# Designing a minibinder against an AraC family regulator

The target is an AraC family transcriptional regulator from Bacteroidota, possibly a single domain of it.

Target sequence: MSGDYLHHPFEIVYKETDEVLKQAHRHNFFELVYIIDGTGTHCINKNKFEYCNGHLFLLTPQDMHKVTVKTTTKFFLIRFNDIYFKSQNEQASSQQKEWINKLEYIFHNTTHSPGCILKGMSDRVLVKALIDGLIKEHINKEPYHQEIIHQIVNTLISIVARNIYIKVPKRMKPDANNDDTTLKIIHYVQANIYKPELLKAEQIANAFQISVNYLSEYFKKHTGETLQTYITNYKLRLVEARLIHSDMRINEIAFELHFTDESHLNRIFKKYKGISPSGYRKQILFDKKTVIAATA

Starting binder: SEKEINERLSKMSNRELLELYKRAYKELEKGNPYFKPIISSLESVFFEMALQKKGNYEIIIFFGGYVDYEKQLKTYERILR

Structure prediction before any mutation:
């Protein structure tokens, strides 16, 4: 079963239920799940987490989840995806782009949340105040309320990123001095993604004036994955965009992004998204027709 | 004025509120910006109703600067049924 598609930078949803929520599918967005009021169990990929007021969970696009409600629960949901990061990058200064790229790296390279993200009382108080303020802005519609809501969402996403970053084991964290170097390597990969000759380890090492061995050890130490794995995952995000926004055949996408062949792309994309590229496109075309009708 | 709009809305039934929302949104799509305050007031009324009512519903309160009228209307219809 295909998941919901988000075609905007972010979306905010209020949901109340006293029934079991059966959701056995994936989405094309990250989802922050905040519990305004209520109790129950949040099952994320076979792990069960009891929830109560003020708990905040992160669901990545790859997570499967189910909610079993004990008491009537009021959820506050913030959904965002790569469109959010792209919109933040437009017209950003080079320093702002580095910050946005760091956020994108943190969210895309987080494997899962094992439970409530907010461990400290300070962040729990702050998040509650921000969500209460967002609700008030939406209800009262005071001047600039849309801009204030945008800034609250940006702040909430940054708080979540900080909590994810802090919880990463130290050996897997970017060093404060090496955060800039890791992000520069990532930016180089993204800027040259269509030029496979420039993405060979020797060429990357040459561009950064370091040895190939140092590059390989450095990148894996600070990201937790090999450079080749990172390149493949970034290509898969671009494949997703081609499936959404183009008529390219699957073999043409594989050729453009330098996969060995269509079978190689199909296998890797299914591992990444849980469905084949053609199945994913069918879902997107259905949703796209709905959006086009609303926006025409 | 907002005060006048809110006074009128407080006297309307759920069906009247939904019909006004449909009408106001159609006028806004036609390029009539004077229906913006009516839409804004109606959205606040509907959301406050959602906060007060118990039930199984889902309301989308923000689209990141883009409004999906059909999605919003279907949500409000479910809340008010």
């Amino acid at each position: 079963m295909s998941g919901d598609y988000l075609h905007h930078p972010f979306e905010i949803v209020y949901k109340e239920t006293d029934e079991v929520l059966k959701q056995a599918h994936r989405h094309n967005f990250f989802e922050l799940v905040y519990i305004i009021d209520g109790t129950g169990t949040h099952c994320i990929n076979k792990n069960k987490f009891e929830y109560c007021n003020g708990h905040l969970f992160l669901l990545t696009p790859q997570d499967m989840h189910k909610v079993t409600v004990k008491t009537t629960t009021k959820f506050f949901l913030i959904r965002f995806n790569d469109i959010y990061f792209k919109s933040q990058n437009e017209q950003a200064s080079s320093q702002q782009k580095e910050w946005i790229n760091k956020l994108e790296y943190i969210f895309h390279n987080t494997t899962h949340s094992p439970g409530c993200i907010l461990k400290g009382m300070s962040d729990r108080v702050l998040v509650k105040a921000l969500i209460d303020g967002l609700i008030k802005e939406h209800i009262n519609k005071e001047p600039y309320h849309q801009e204030i809501i945008h800034q609250i969402v940006n702040t909430l996403i940054s708080i979540v990123a900080r909590n994810i970053y802090i919880k990463v084991p130290k050996r897997m964290k970017p060093d404060a001095n090496n955060d800039d170097t890791t992000l520069k390597i990532i930016h180089y990969v993204q800027a040259n993604i269509y030029k496979p000759e420039l993405l060979k380890a020797e060429q990357i090492a040459n561009a950064f004036q370091i040895s190939v061995n140092y590059l390989s050890e450095y990148f894996k130490k600070h990201t937790g994955e090999t450079l080749q794995t990172y390149i493949t995952n970034y290509k898969l995000r671009l494949v997703e965009a081609r499936l959404i926004h183009s008529d390219m055949r699957i073999n043409e996408i594989a050729f453009e992004l330098h996969f060995t062949d269509e079978s190689h792309l199909n296998r890797i994309f299914k591992k990444y998204k849980g469905i084949s590229p053609s199945g994913y496109r069918k879902q997107i075309l259905f949703d796209k027709k709905t959006v086009i009708a609303a926006t025409a | 004025s907002e005060k006048e709009i809110n006074e009128r809305l407080s006297k309307m039934s759920n069906r009247e509120l939904l019909e006004l929302y449909k009408r106001a949104y159609k006028e806004l799509e036609k390029g009539n910006p004077y229906f913006k305050p009516i839409i804004s007031s109606l959205e606040s009324v509907f959301f406050e109703m959602a906060l007060q009512k118990k039930g199984n519903y889902e309301i989308i309160i923000f689209f990141g600067g883009y409004v999906d009228y059909e999605k919003q209307l279907k949500t409000y219809e479910r809340i008010l049924r």

All structures here are computed rather than measured, so every effect on binding is a prediction.

## Step 1: E43K/F47K/L51A

Once E43K/F47K/L51A is introduced, the binder becomes a far weaker binder in the prediction, with no reliable docked arrangement. All three positions lie in its third helix. Phe47 originally rests against the target's Tyr14, Ile135, His138 and Ile139, Leu51 also leans on Tyr14, and Glu43 is peripheral. Putting a charge into this largely nonpolar patch while shortening the leucine probably undermines it, though the effects cannot be separated. The starting design stays.

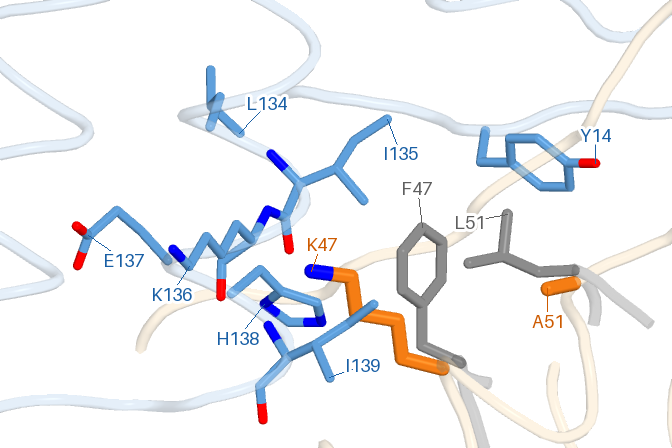
F47K and L51A near the target's Tyr14, Ile135, His138 and Ile139, with the variant laid onto the earlier pose; old side chains are gray, new ones orange and target residues blue. Only one of the repeated predictions is pictured each time, with dashes for its possible hydrogen bonds; the description keeps to bonds found in a majority of the models.

## Step 2: E43K/F63H/K71R

E43K/F63H/K71R seems to diminish predicted affinity. The binder's loop residue Phe63 lies against the target's Glu11, whereas the smaller, more polar histidine only grazes that area. Position 43 remains marginal, and position 71 makes no lasting contact. Elsewhere, the binder's Ser40 and Ser44 gain hydrogen bonds to target Lys141, but Ser44 loses its bond to the Ile139 backbone and binder Tyr66 leaves target His8. Looser loop packing may explain the loss, and the changes are dropped.

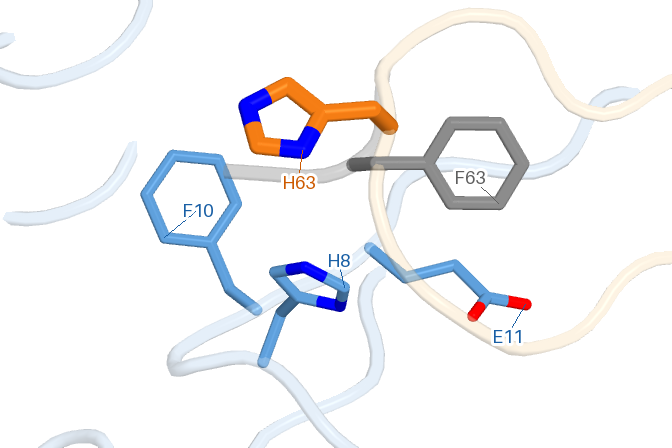
F63H beside the target's His8, Phe10 and Glu11.

## Step 3: E58D/I59S/Y66W

Swapping in E58D/I59S/Y66W is expected to leave a much weaker binder, and no dependable pose emerges. In the starting design, the binder's strand pairs with a target strand: Ile59 bonds backbone to backbone with Tyr14, while Glu58 lies over Val13 and forms a salt bridge with Lys15. Aspartate has less reach and serine favors strands less than isoleucine does, so the pairing may suffer. A bulkier ring at loop position 66, beside target His8, could also contribute. None of these changes is kept.

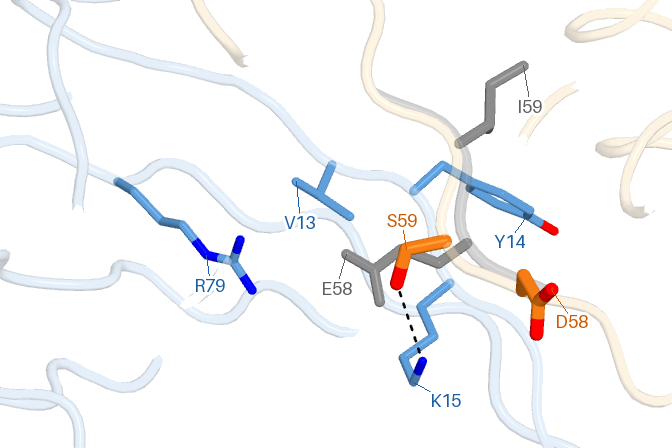
E58D and I59S with the target's Val13, Tyr14, Lys15 and Arg79.

## Step 4: G55P/I61N/F63T

Once G55P/I61N/F63T is introduced, modeled binding becomes far weaker, again without a credible placement. The binder's Ile61 normally pairs its backbone with target Ile12 and nestles among Ile12, Phe76 and His138, a setting poorly suited to polar asparagine. Threonine removes the ring that meets target Glu11, and proline restricts the loop at position 55, just ahead of the binder's strand. Any of these could be responsible. The starting design remains the best design so far.

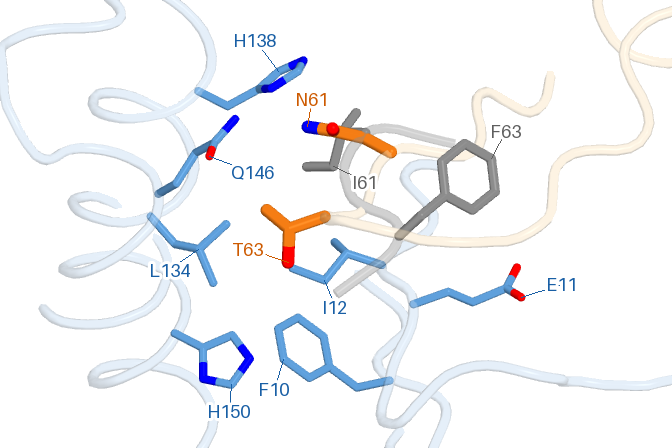
I61N and F63T near the target's Glu11, Ile12, Leu134 and His138.

## Step 5: Y57K

Y57K seems to enhance affinity in the model. Tyr57, in the binder's strand, touches the target's Tyr14 and Glu16 and hydrogen-bonds to the glutamate. Lysine preserves the Tyr14 contact and the backbone pairing with Glu16, and replaces the side-chain hydrogen bond with a salt bridge. Its long chain can lie against a ring while its tip meets an acid, which probably explains the gain. The benefit survives a few losses elsewhere, including the contact between binder Phe47 and target Ile135. Y57K is carried forward.

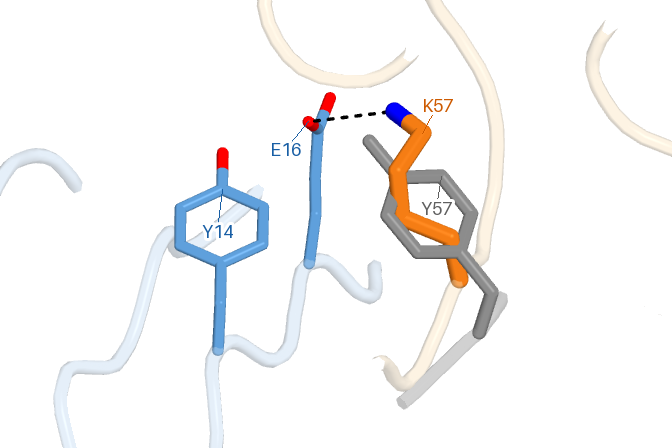
Y57K with the target's Tyr14 and Glu16.

## Step 6: L51I/K53R

Swapping in L51I/K53R is predicted to leave an about equally good binder of the target. Isoleucine at helix position 51 meets the target's Tyr14 just as leucine does, and loop residue 53 only brushes target Glu16 as either lysine or arginine. Both changes conserve side-chain character and appear to be tolerated, but neither is adopted.

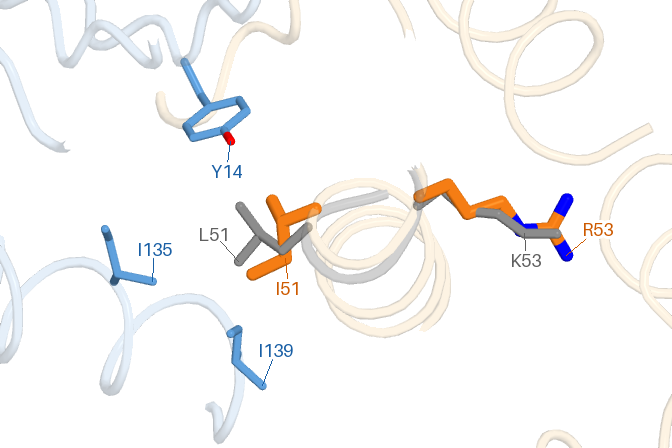
L51I and K53R, shown with the target's Tyr14, Ile135 and Ile139.

## Step 7: N6I/F63Y

Once N6I/F63Y is introduced, the binder becomes a tighter binder by prediction. Asn6, in its first helix, has no persistent contact, but isoleucine reaches the target's Lys141, plausibly using the lysine's hydrocarbon stem as a nonpolar surface. Phe63 at this stage makes a backbone hydrogen bond to target His8, whereas Tyr63 only skims His8 and Phe10. The contacts thus offer a reason for Ile6 and little for Tyr63, although neither is tested alone. Both enter the best design so far.

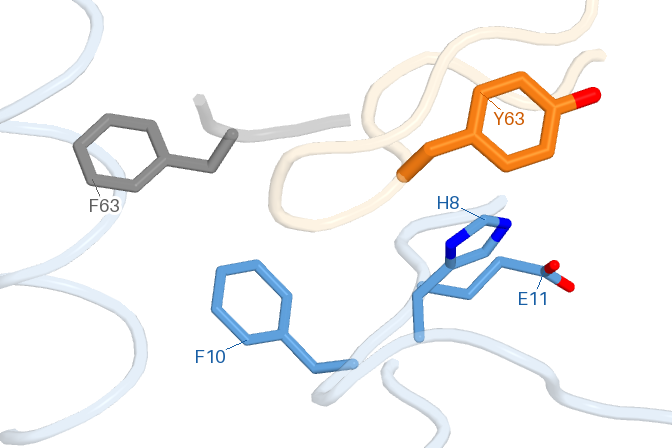
F63Y near the target's His8, Phe10 and Glu11, with the old binder laid onto the new pose.

## Step 8: G55R

G55R seems to diminish computed affinity sharply. Both glycine and arginine make only glancing contact with the target's Glu16, so the contacts do not explain the loss. Glycine can adopt backbone angles that strain other residues, and the binder's loop may need that freedom to lead into its strand. This would also fit step 4, which includes proline here. Gly55 stays.

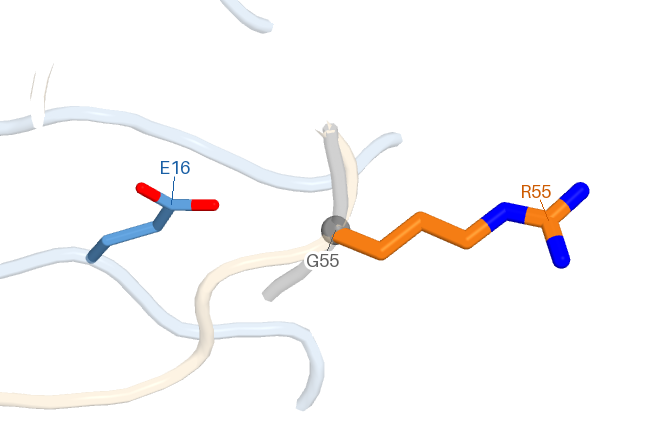
G55R beside the target's Glu16, with the old binder laid onto the new pose.

## Step 9: E2M/I60T/I61L

Swapping in E2M/I60T/I61L is expected to leave a stronger binder of the target. Met2, in the first helix, lies against target Lys141 as the glutamate did. Thr60 retains the contact with target Glu11, adding polarity while keeping the branched shape that suits a strand. Leu61 preserves the backbone pairing with target Ile12 and the packing against Ile12 and His138, and also reaches Phe76. Meanwhile, binder Tyr63 gains contact with target His145. A better fit around this loop is a plausible cause, but no single change can take the credit. All three are kept.

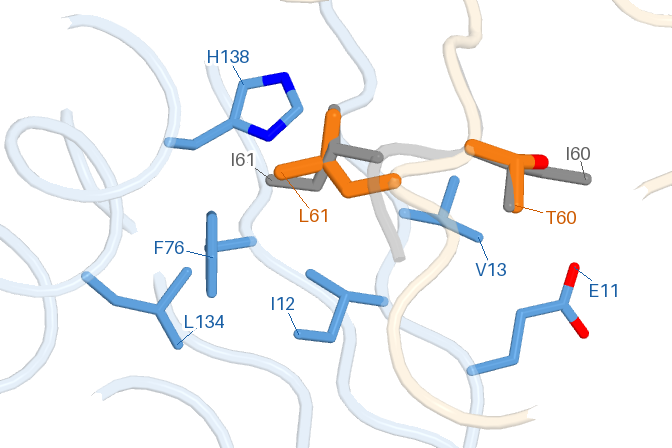
I61L and I60T among the target's Glu11, Ile12, Val13, Phe76 and His138.

## Step 10: L9F/E48A/N56D

Once L9F/E48A/N56D is introduced, predicted binding becomes weaker. Position 9 stays away from the target, while alanine at helix position 48 loses the glutamate's contact with target Ile139. In the binder's loop, Asn56 hydrogen-bonds to the target's Glu19 and the backbone of Asp18. Aspartate bonds to Thr17 instead and puts a negative charge near both acids. The binder's Met2 and Ile6 also leave target Lys141, and Tyr63 leaves His145. With so much shifting, the cause is uncertain, and the set is discarded.

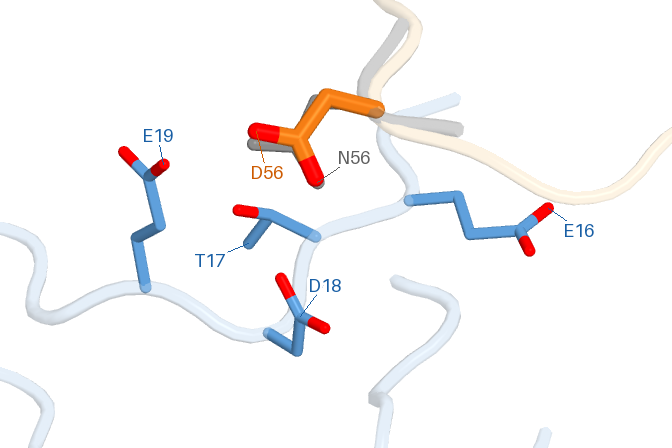
N56D with the target's Glu16, Thr17, Asp18 and Glu19.

## Step 11: L51V/L61P/Y63W

L51V/L61P/Y63W seems to diminish modeled affinity greatly. Val51 still meets the target's Tyr14. Proline, lacking an amide hydrogen, loses the backbone pairing with target Ile12 and most of Leu61's packing.

In the best design so far, Tyr63 sits among the target's Phe10, His138, His145, Gln146 and Ile149, with hydrogen bonds to His138 and Lys141 and a backbone bond to His150. Tryptophan touches Ile12, His138 and Ile149 but makes none of those bonds. Disruption at these two loop positions probably accounts for the loss, and no change is retained.

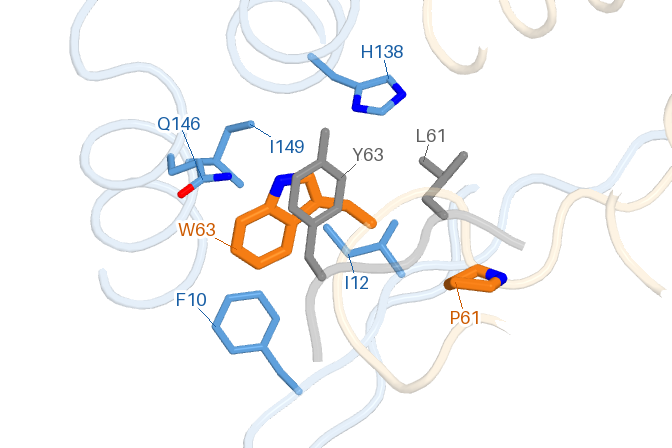
Y63W and L61P near the target's Phe10, Ile12, His138 and Ile149, with the old binder laid onto the new pose.

## Step 12: E48A/N56D

Swapping in E48A/N56D is predicted to leave a weaker binder of the target, so the loss in step 10 does not require L9F. This time Ala48 still touches target Ile139. Asp56 keeps the bond to the target's Asp18 backbone but loses the one to Glu19 and again sits near both negative charges. Binder Tyr63 once more loses target His145. Charge repulsion or removal of the Glu48 side chain could be at fault, and this pair cannot distinguish them. Both changes are set aside.

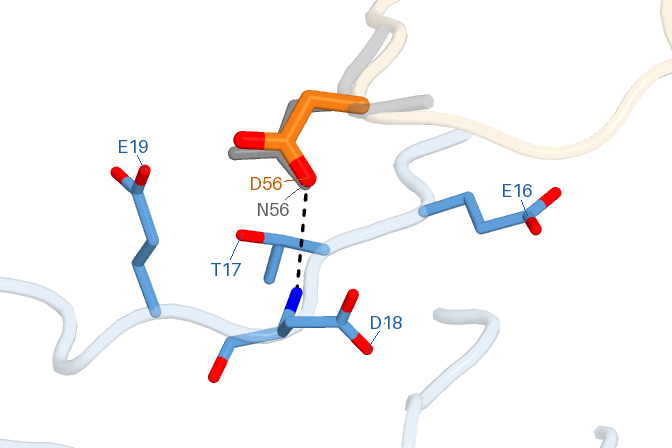
N56D beside the target's Thr17, Asp18 and Glu19.

## Step 13: S40T/E43I/Y63R

Once S40T/E43I/Y63R is introduced, the binder becomes a weaker binder in the model. In its third helix, Thr40 makes firmer contact with target Lys141, while position 43 remains marginal. Arg63 abandons the tyrosine's site to touch target His8 and form a salt bridge with Glu11. Binder Phe62 engages target Phe10 and Ile12, but Met2 and Ile6 lose Lys141. The new salt bridge apparently cannot make up for the lost ring packing and hydrogen bonds. The best design so far is unchanged.

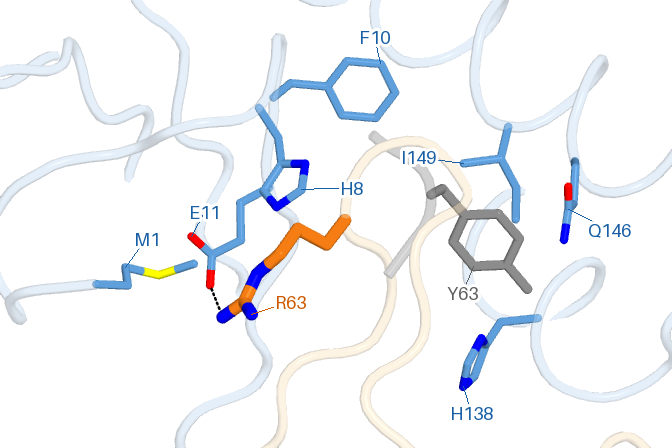
Y63R with the target's His8, Phe10, Glu11, His138 and Ile149.

## Step 14: K57E/G65S

K57E/G65S seems to cut predicted affinity steeply. Glu57 keeps the backbone pairing with target Glu16 but loses both the salt bridge and the Tyr14 contact. Loop residue 65 gives up a faint contact with target His8, and binder Tyr63 loses its hold on target Lys141, His145 and Gln146. A few contacts appear elsewhere without compensating. Together with step 5, this suggests that position 57 prefers a positive charge opposite Glu16, although G65S may share the blame. Neither change is kept.

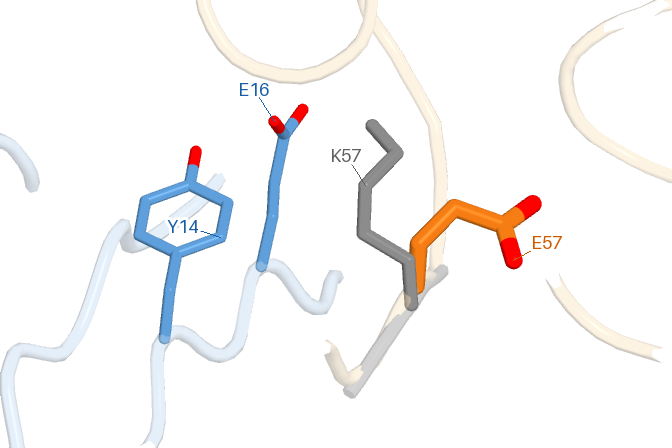
K57E with the target's Tyr14 and Glu16.

## Step 15: F35Y/M49R/N56D

Swapping in F35Y/M49R/N56D is expected to leave a stronger binder of the target. Positions 35 and 49, in the third helix, make no sustained target contact before or after. Asp56 trades the asparagine's hydrogen bonds for one to target Thr17 and still lies near Asp18 and Glu19, while binder Lys57 adds packing against Glu16.

The contacts do not clearly explain the gain, and the helix changes may act through the binder's own fold or charge. Asp56 is evidently tolerable in this setting, which casts more suspicion on E48A in steps 10 and 12 without proving it harmful. All three changes are carried forward.

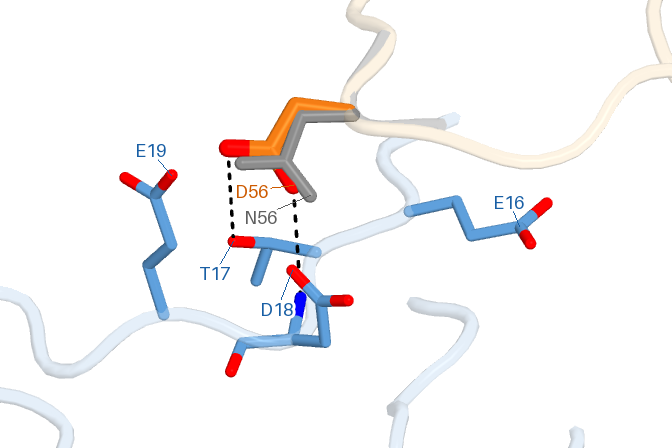
N56D near the target's Glu16, Thr17, Asp18 and Glu19.

## What the target wants from a binder

The best design overall comes from step 15 and carries E2M/N6I/F35Y/M49R/N56D/Y57K/I60T/I61L/F63Y. It is predicted to bind far better than the starting design, with a confidently modeled interface.

Final binder: SMKEIIERLSKMSNRELLELYKRAYKELEKGNPYYKPIISSLESVFFERALQKKGDKEITLFYGGYVDYEKQLKTYERILR

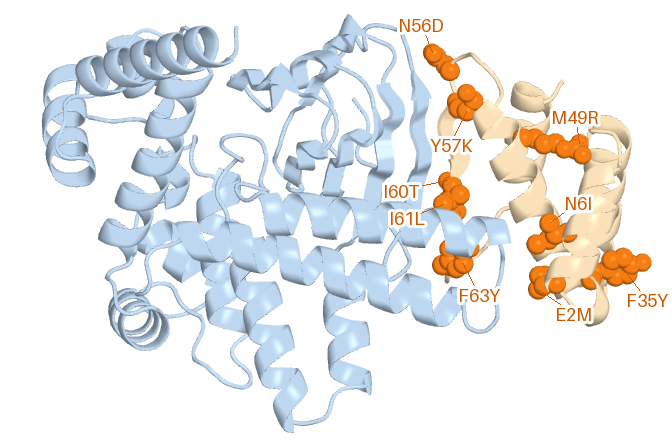
The final complex, with the target pale blue, the binder pale orange and side chains that differ from the start as orange spheres.

The predictions favor a binder that pairs backbone to backbone with the target's Ile12, Tyr14 and Glu16, through binder positions 61, 59 and 57. Along that stretch they favor lysine at 57 opposite Glu16, glutamate at 58 reaching Lys15 and Arg79, strand-friendly residues at 59 and 60, and an aliphatic side chain such as leucine at 61. Tyrosine at 63 supplies both ring packing and hydrogen bonds around the target's His138 and Lys141 and the helix bearing His145.

On the binder's helices, the favored designs keep Phe47 against the target's Tyr14, His138 and Ile139, leucine or isoleucine at 51 against Tyr14, and Ser44 bonded to the Ile139 backbone. Nonpolar residues at 2 and 6 lie along target Lys141.

The predictions argue most directly against replacing the binder's Gly55 with arginine. With less certainty, because the changes come in groups, they disfavor lysine at 47, alanine at 48, an acid at 57, serine at 59, proline or asparagine at 61, and histidine, threonine, tryptophan or arginine at 63.